Interviewer: The target is a phage integrase family protein from Geodermatophilus amargosae: MATTDQVFALHDAVAEHLRPAMLLGAFAGLRTAEVVGLRVVDVDLEAGVVTPVQQAGAMPLKSAMSGESIPIPVELVDQLAAAMRRFPGHTVVTDGMRGPSSTWAIERAVLAARRKGVGLPEDFRFHDLRHSCASLLTSRGRT

The starting minibinder is: SKKDLFIKNLVKLLKEKGFSEEVIKTTEENLKEILYDEDDYEELRSSENNVNAFAKEEGGDYNNPEDVKKMKEALLEAFKKAEEEA

Predicted complex (target, then binder):
């Protein structure tokens, strides 16, 4: 389970184009494959939802994900809008050059952040973000 | 396991293709840190984006197209060998 401090330590330690991946993991509960496959058209900024599709750029390993809409907090909507404006491409999370990211790049970024010693446990993994117990709005308001 | 066979075969292939000891060691360490189980191996194997990202990231700090190509070839061959041996 990731704390709010751990989520933002990871976020601040990675390349800017990968920062939305960490927020999507923590506050929308997405797995790395869902993060990589999330297209700009899968985000409804007005409604405040994301609709991940596992097949966009990666094969599902052992599960079929339906196109379920996941409500997201307004701060995440704002962060995604900014990221898509700054790093344009077909997907929300890019390689920084308009192309899609990869699960390897995301996992490598988490590994690199751990090695920087920014307050992450030695065994911290991307999937630990999915079990964040703090809301983005509540935690940000208290900092 | 296929993951273990893959890593072993990749290390061997990288030596054959002339990659430095430093690149080989770093690549092996990163694979062991990121590939925890067979599902992680299958995720790496099944995605062209992962194959391409691996080839760029693990070919060292060089953005040499020839080294990226050699890494990608080694990666694909290591997958093939691990699938055949399992």
């Amino acid at each position: 389970m990731a704390t709010t401090d751990q989520v933002f330590a990871l976020h601040d330690a990675v390349a800017e184009h990968l920062r939305p991946a960490m927020l999507l993991g923590a506050f929308a509960g997405l797995r790395t494959a869902e993060v990589v496959g999330l297209r700009v058209v899968d985000v409804d900024l007005e409604a405040g939802v994301v609709t991940p599709v596992q097949q966009a750029g990666a094969m599902p390993l052992k599960s079929a994900m339906s196109g379920e809409s996941i409500p997201i907090p307004v701060e995440l909507v704002d962060q995604l809008a900014a990221a898509m404006r700054r790093f344009p491409g077909h997907t929300v999370v890019t390689d920084g050059m308009r192309g899609p990211s990869s699960t390897w790049a995301i996992e490598r970024a988490v590994l690199a952040a751990r090695r920087k010693g920014v307050g992450l446990p030695e065994d911290f993994r991307f999937h630990d973000l999915r079990h964040s117990c703090a809301s983005l709005l509540t935690s940000r308001g208290r900092t | 396991s296929k993951k273990d066979l893959f890593i072993k075969n990749l290390v061997k292939l990288l030596k054959e293709k002339g990659f430095s000891e430093e690149v080989i060691k770093t690549t092996e360490e990163n694979l062991k840190e990121i590939l925890y189980d067979e599902d992680d191996y299958e995720e790496l194997r099944s995605s062209e984006n992962n194959v391409n990202a691996f080839a760029k990231e693990e070919g060292g700090d060089y953005n040499n197209p020839e080294d990226v190509k050699k890494m990608k070839e080694a990666l694909l061959e290591a997958f093939k060998k691990a699938e055949e041996e399992a």

Designer: Every structure and outcome here is computed, with no binding measurements behind it.

Interviewer: Give me a call on the binder swaps N30F/I34L: keep, cut, or indifferent?

Designer: Cut; predicted binding worsens sharply. In the second helix, Asn30 hydrogen-bonds to the target's Arg115, while Ile34 nestles among its Trp104, Glu107, Arg108 and Leu111. With both replaced, no reliable complex emerges, and either swap could be responsible.

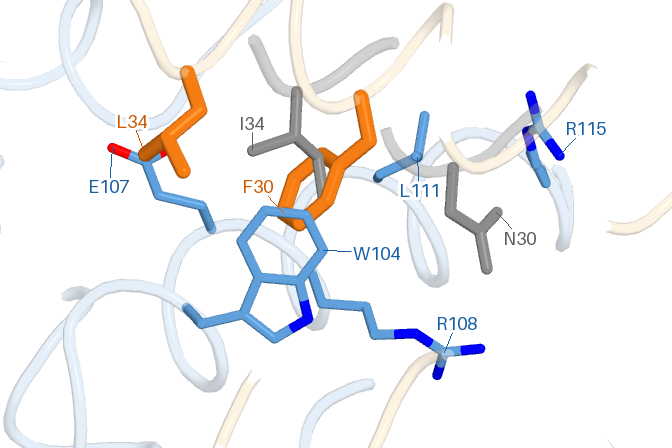
N30F/I34L near Trp104, Arg108, Leu111 and Arg115, with old side chains gray, new ones orange and target residues blue. Each close-up shows one of several predicted models, with close polar atoms joined by dashes; only those that persist from model to model count as bonds in the text.

Interviewer: Does L31V make the binder stick better?

Designer: Yes, it improves predicted binding. Leu31 rests against the target's Trp104, whereas the smaller valine only grazes it, so contacts don't explain the gain. This candidate becomes the parent sequence, the basis for further swaps and comparisons.

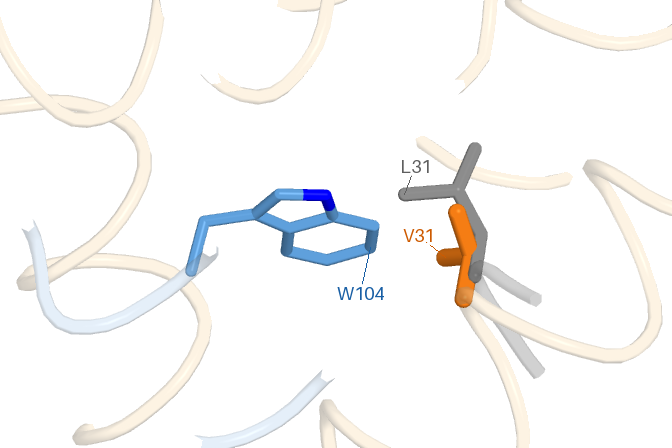
L31V beside the target's Trp104.

Interviewer: Will N30F alone let the binder engage more strongly?

Designer: No, far less strongly in the prediction, which finds no dependable pose. Asn30 lies against the target's Arg108 and Leu111 and hydrogen-bonds to Arg115. Phenylalanine cannot make that bond and may be too bulky.

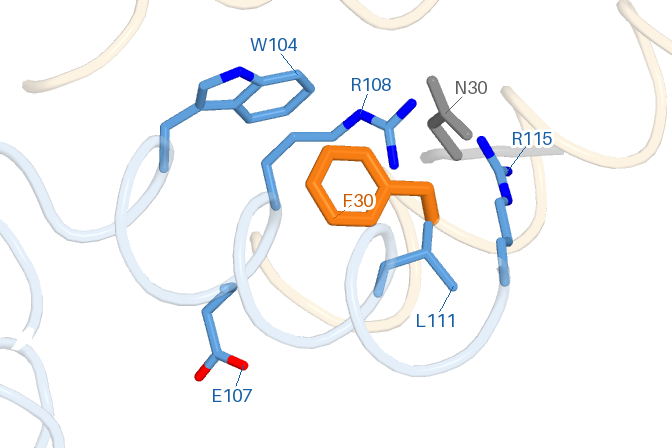
N30F with the target's Arg108, Leu111 and Arg115.

Interviewer: Does N50D enhance binding?

Designer: No, it reduces predicted binding. Asn50, in the fourth helix, hydrogen-bonds to the target's Thr103 and the backbone of Trp104. Aspartate keeps the Thr103 bonds and touches Ser102 but loses Trp104, and neighboring contacts reshuffle. A neutral amide, able to both donate and accept hydrogen bonds, probably fits better.

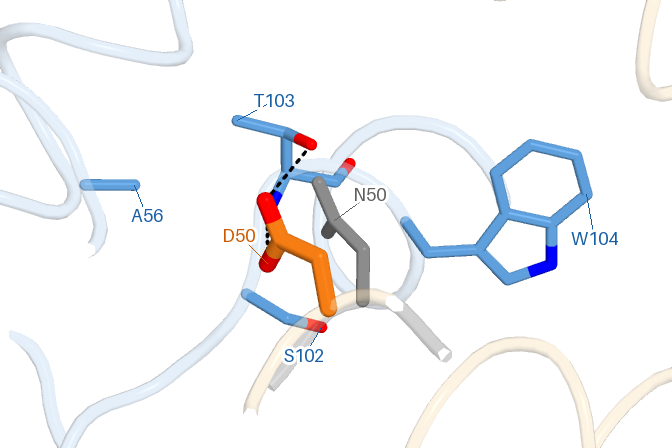
N50D with the target's Ser102, Thr103 and Trp104.

Interviewer: Keep or cut E33D/E57K?

Designer: Cut; modelled binding worsens. Asp33 preserves the glutamate's contact with the target's Leu111 and its salt bridge to Arg114. Lys57 leans on the target's Arg108, which Glu57 only brushed. Bringing positive charges together may hurt, but the swaps' effects can't be separated.

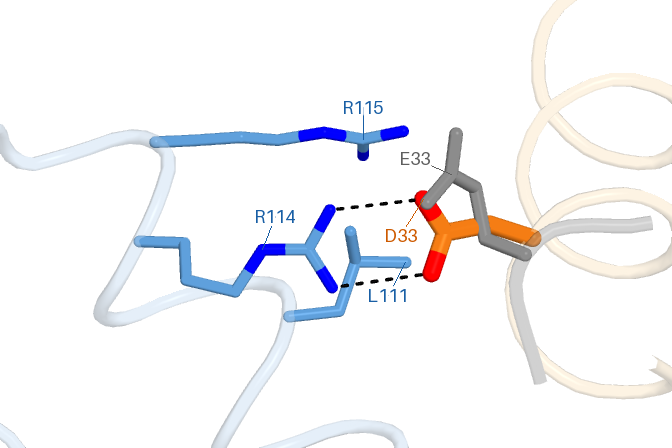
E33D with the target's Leu111, Arg114 and Arg115.

Interviewer: Does E57G help it stick?

Designer: No, it makes predicted binding worse. Glu57 skims the target's Trp104 and Arg108; glycine retains just a faint touch on Arg108. So little contact is lost that glycine's tendency to loosen helices may be the cause.

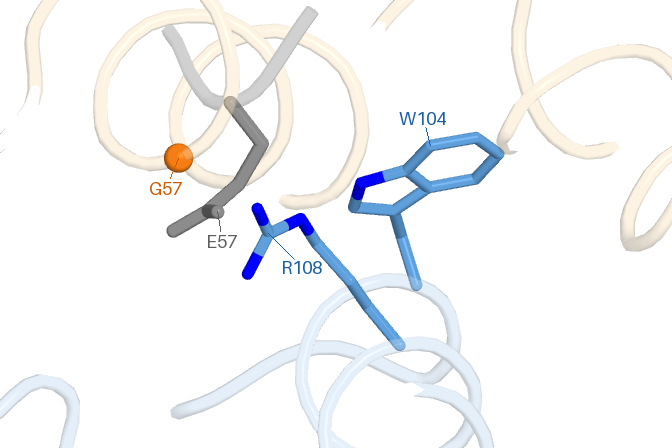
E57G near the target's Trp104 and Arg108.

Interviewer: Will E33Y/L35V give stronger engagement?

Designer: No, the model expects weaker engagement. Tyr33 gives up the Arg114 salt bridge and Leu111 contact, making a backbone hydrogen bond with the target's Arg125 instead. The binder's loop residue 35 grazes Trp104 either way. I suspect the lost charge pair, though neither swap appears alone.

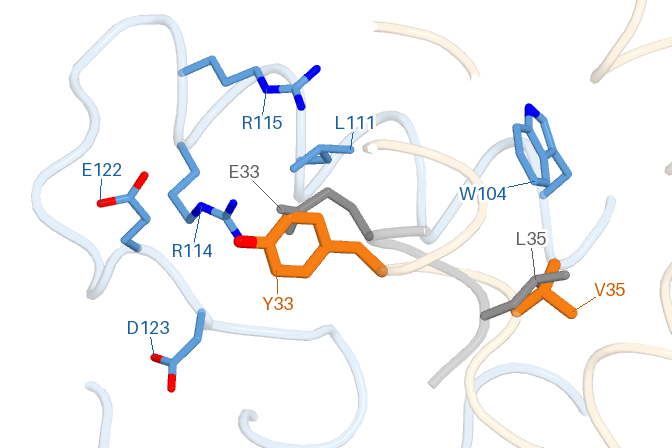
E33Y/L35V with the target's Trp104, Leu111 and Arg114.

Interviewer: Does the I34V/E57P variant enhance binding?

Designer: No, it greatly reduces predicted binding, leaving no credible docking. Valine shortens the side chain lying between the target's Trp104 and Leu111, while proline can disrupt the binder's fourth helix. Either might be enough.

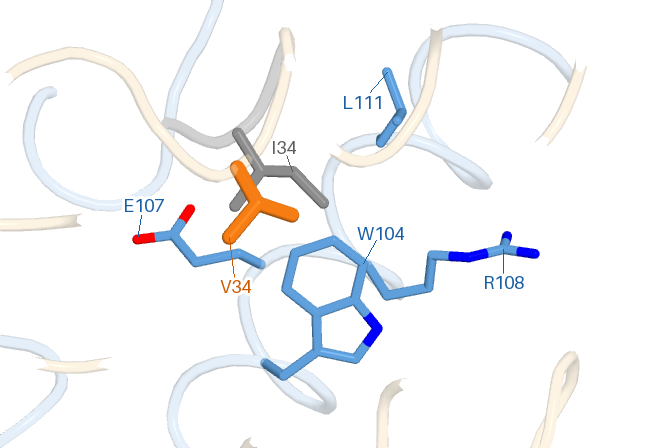
I34V, overlaid on the parent's pose, with the target's Trp104, Glu107, Arg108 and Leu111.

Interviewer: What's your call on Y36T/A53S?

Designer: Keep; predicted binding improves, making this the parent sequence. Ser53 retains alanine's contact with the target's Trp104 and adds a hydrogen bond to Ser102. Loop residue Tyr36 hardly reached the target's Arg125, and threonine makes no lasting contact. The binder's Asn30 and Val31 also settle against Trp104. The new bond plausibly helps, but credit belongs to the pair.

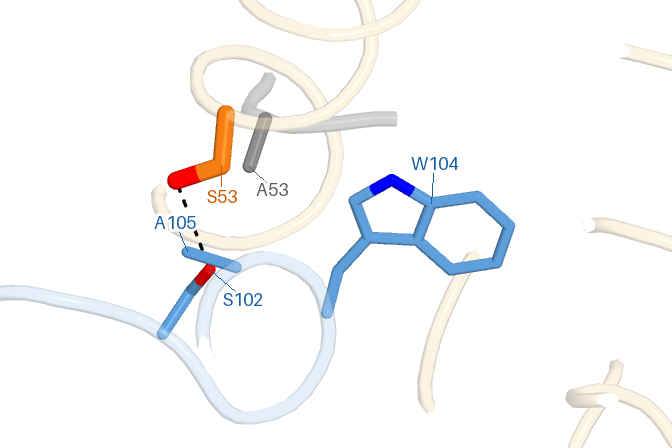
A53S with the target's Ser102, Trp104 and Ala105.

Interviewer: Does E57W make it stick better?

Designer: Yes, it improves modelled binding and joins the parent sequence. Glu57 lies against the target's Arg108, with a backbone hydrogen bond. Tryptophan loses that bond but stays against Arg108 and reaches the target's His17 and Ala105. Its broad ring probably covers surface that glutamate leaves exposed.

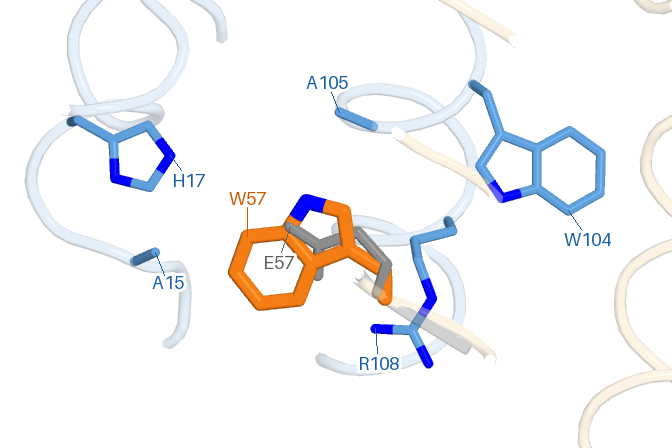
E57W with the target's His17, Ala105 and Arg108.

Interviewer: Will I34F/E58Y let it engage more strongly?

Designer: No, far less strongly by prediction, with no trustworthy pose. The binder's Glu58 hydrogen-bonds to the target's Trp104 and forms a salt bridge with Arg108. Tyrosine removes that charge, and phenylalanine may crowd Ile34's niche. I can't apportion the damage.

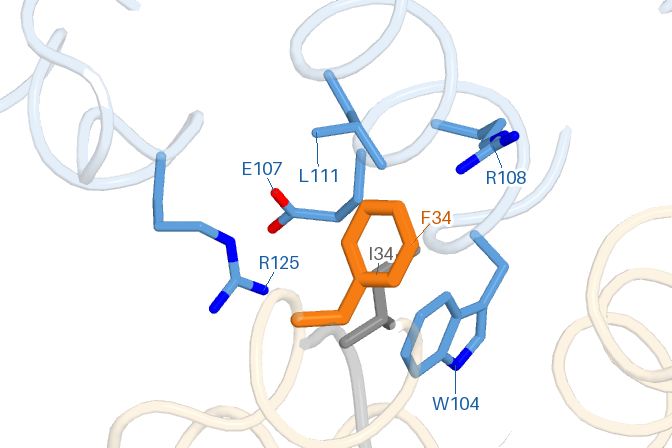
I34F with the target's Trp104, Glu107, Arg108 and Leu111.

Interviewer: Does K56E enhance binding?

Designer: No, it reduces computed binding. Lys56 hydrogen-bonds to the backbone of Asp95 in a target loop, while glutamate finds no steady partner, probably because it cannot donate that bond. Among other shifts, the binder's Glu29 loses its salt bridge to the target's Arg115.

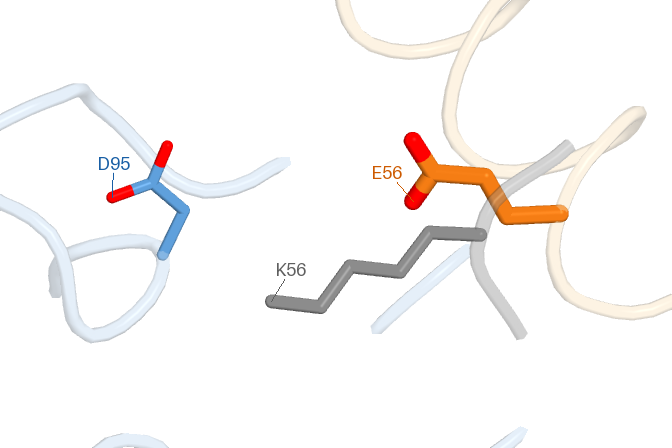
K56E beside the target's Asp95.

Interviewer: F54M: keep, cut, or indifferent?

Designer: Cut; predicted binding worsens. Both side chains touch the target's Trp104, but the binder's Asn50 stops pressing against it, while Asn49 gains a bond to the target's Ser101 backbone. A rigid ring may brace the tryptophan better than flexible methionine.

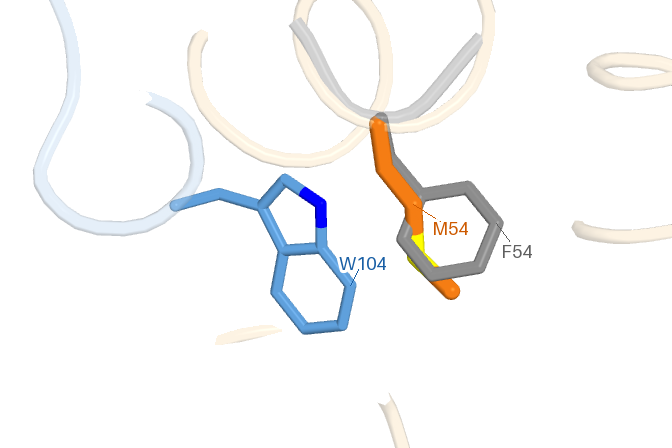
F54M beside the target's Trp104.

Interviewer: Does N49P improve its grip?

Designer: No, it makes predicted binding worse. Asn49 only skirts the target's loop from Pro100 to Ser102, and proline touches it lightly too. Yet Trp57 loses the target's His17, and Glu29 loses Arg115, suggesting that proline shifts how the binder sits.

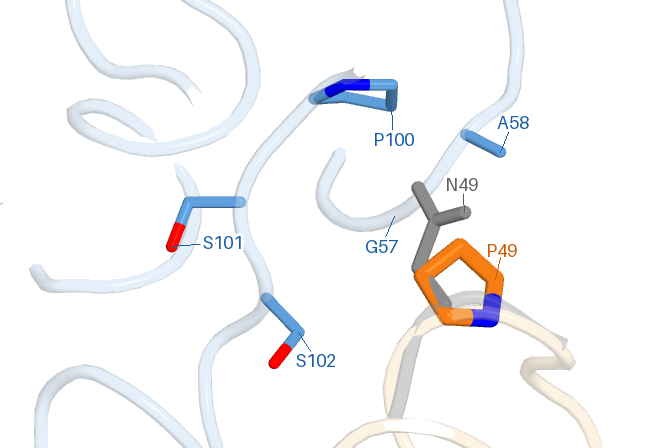
N49P near the target's Pro100, Ser101 and Ser102.

Interviewer: Will S53T strengthen engagement?

Designer: No, predicted engagement is much weaker. Threonine still hydrogen-bonds to the target's Ser102, but rests against that residue instead of Trp104. Since alanine and serine both fit beside the tryptophan, the extra methyl group is probably hard to accommodate.

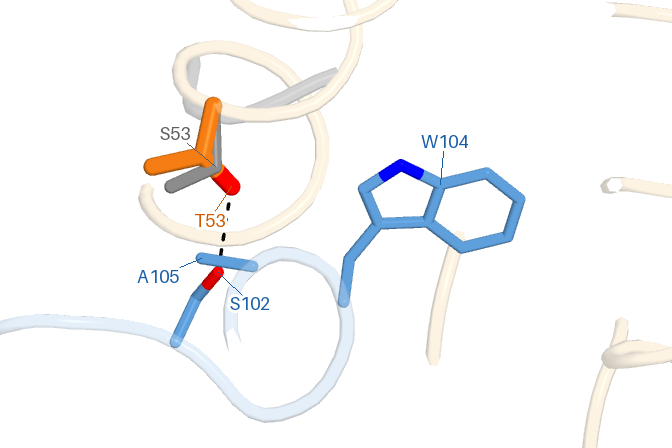
S53T with the target's Ser102, Trp104 and Ala105.

Interviewer: Does I34V by itself enhance binding?

Designer: No, it reduces predicted binding substantially. Valine keeps the target's Trp104 and Glu107 but no longer reaches Arg108 or Leu111. The binder's Leu44 also loses Trp104, and Trp57 loses Ala105. Isoleucine's extra carbon seems to help seat the wider interface.

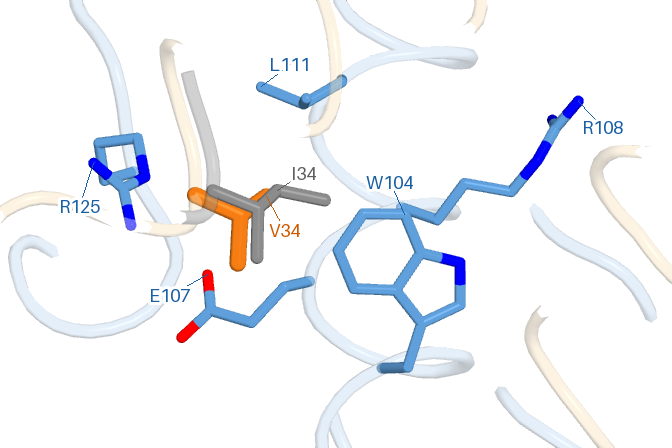
I34V with the target's Trp104, Glu107, Arg108 and Leu111.

Interviewer: Your call on F54I/W57N?

Designer: Cut; modelled binding worsens considerably. Ile54 still meets the target's Trp104. Asn57 holds Arg108, adding a backbone hydrogen bond, but gives up His17 and Ala105, and the Glu29 salt bridge disappears too. Losing either aromatic ring could contribute.

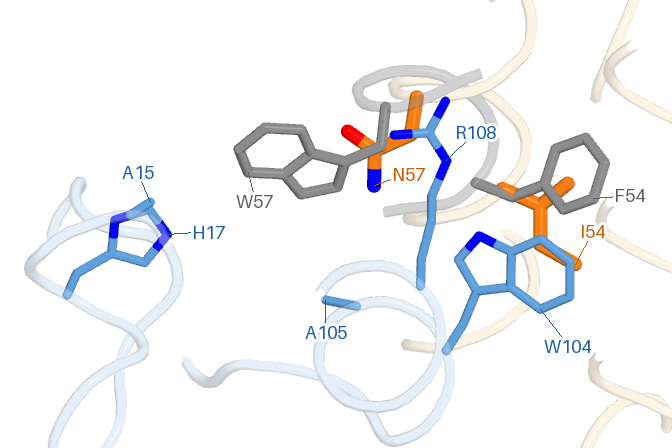
F54I/W57N with the target's His17, Trp104, Ala105 and Arg108.

Interviewer: Does E58F make the binder stick better?

Designer: No, predicted binding is far worse, and no convincing complex forms. Phenylalanine can replace neither Glu58's hydrogen bond to the target's Trp104 nor its salt bridge to Arg108. That suggests the tyrosine here could have been harmful by itself too.

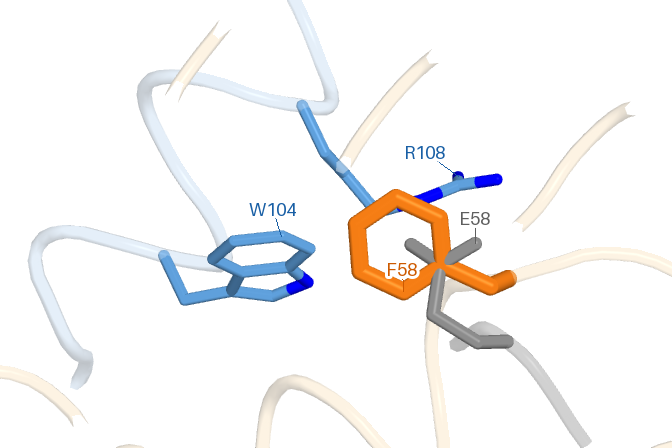
E58F, overlaid on the parent's pose, with the target's Trp104 and Arg108.

Interviewer: Will V31L/W57E let it engage more strongly?

Designer: No, the prediction is much weaker binding. Leu31 touches the target's Trp104 just as valine does, while Glu57 keeps Arg108 but loses His17 and Ala105. Both swaps undo changes that helped individually, so both may contribute.

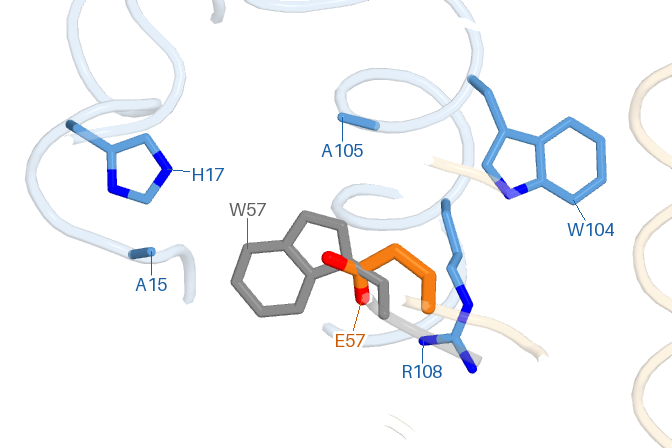
W57E with the target's His17, Ala105 and Arg108.

Interviewer: Which design comes out best overall?

Designer: The one carrying L31V/Y36T/A53S/E57W, which has a confidently modelled interface and is predicted to bind far better than the start: SKKDLFIKNLVKLLKEKGFSEEVIKTTEENVKEILTDEDDYEELRSSENNVNSFAKWEGGDYNNPEDVKKMKEALLEAFKKAEEEA

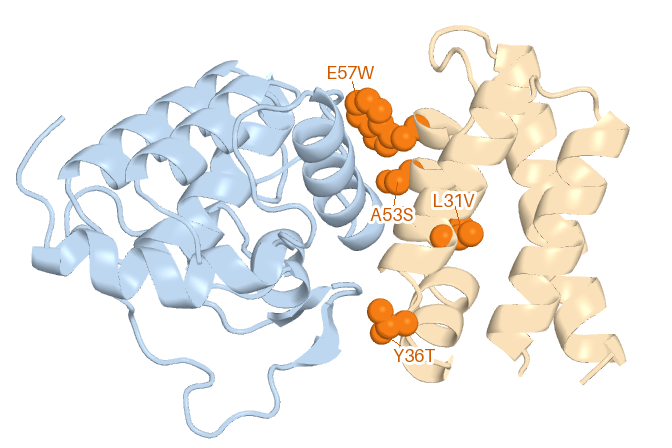
The final complex, with the target pale blue, the binder pale orange and side chains that differ from the start as orange spheres.

Interviewer: What does this target want from a binder?

Designer: The predictions favor a close-fitting, largely hydrophobic surround for the target's Trp104, built from the binder's Val31, Ile34, Leu35, Leu44 and Phe54. Position 34 wants isoleucine's reach toward Arg108 and Leu111, and position 57 a broad ring spanning the target's His17, Ala105 and Arg108.

Around that core, they favor acidic binder residues facing the target's arginines: Glu29 with Arg115, Glu33 with Arg114, and Glu58 with Arg108. The binder's neutral Asn30 bonds to Arg115, Asn50 and the small Ser53 engage the stretch from Ser102 to Trp104, and Lys56 reaches the Asp95 backbone.

They argue against phenylalanine at binder positions 30 and 58, acids at 50 and 56, valine at 34, threonine at 53, methionine at 54, proline at 49 and glycine at 57.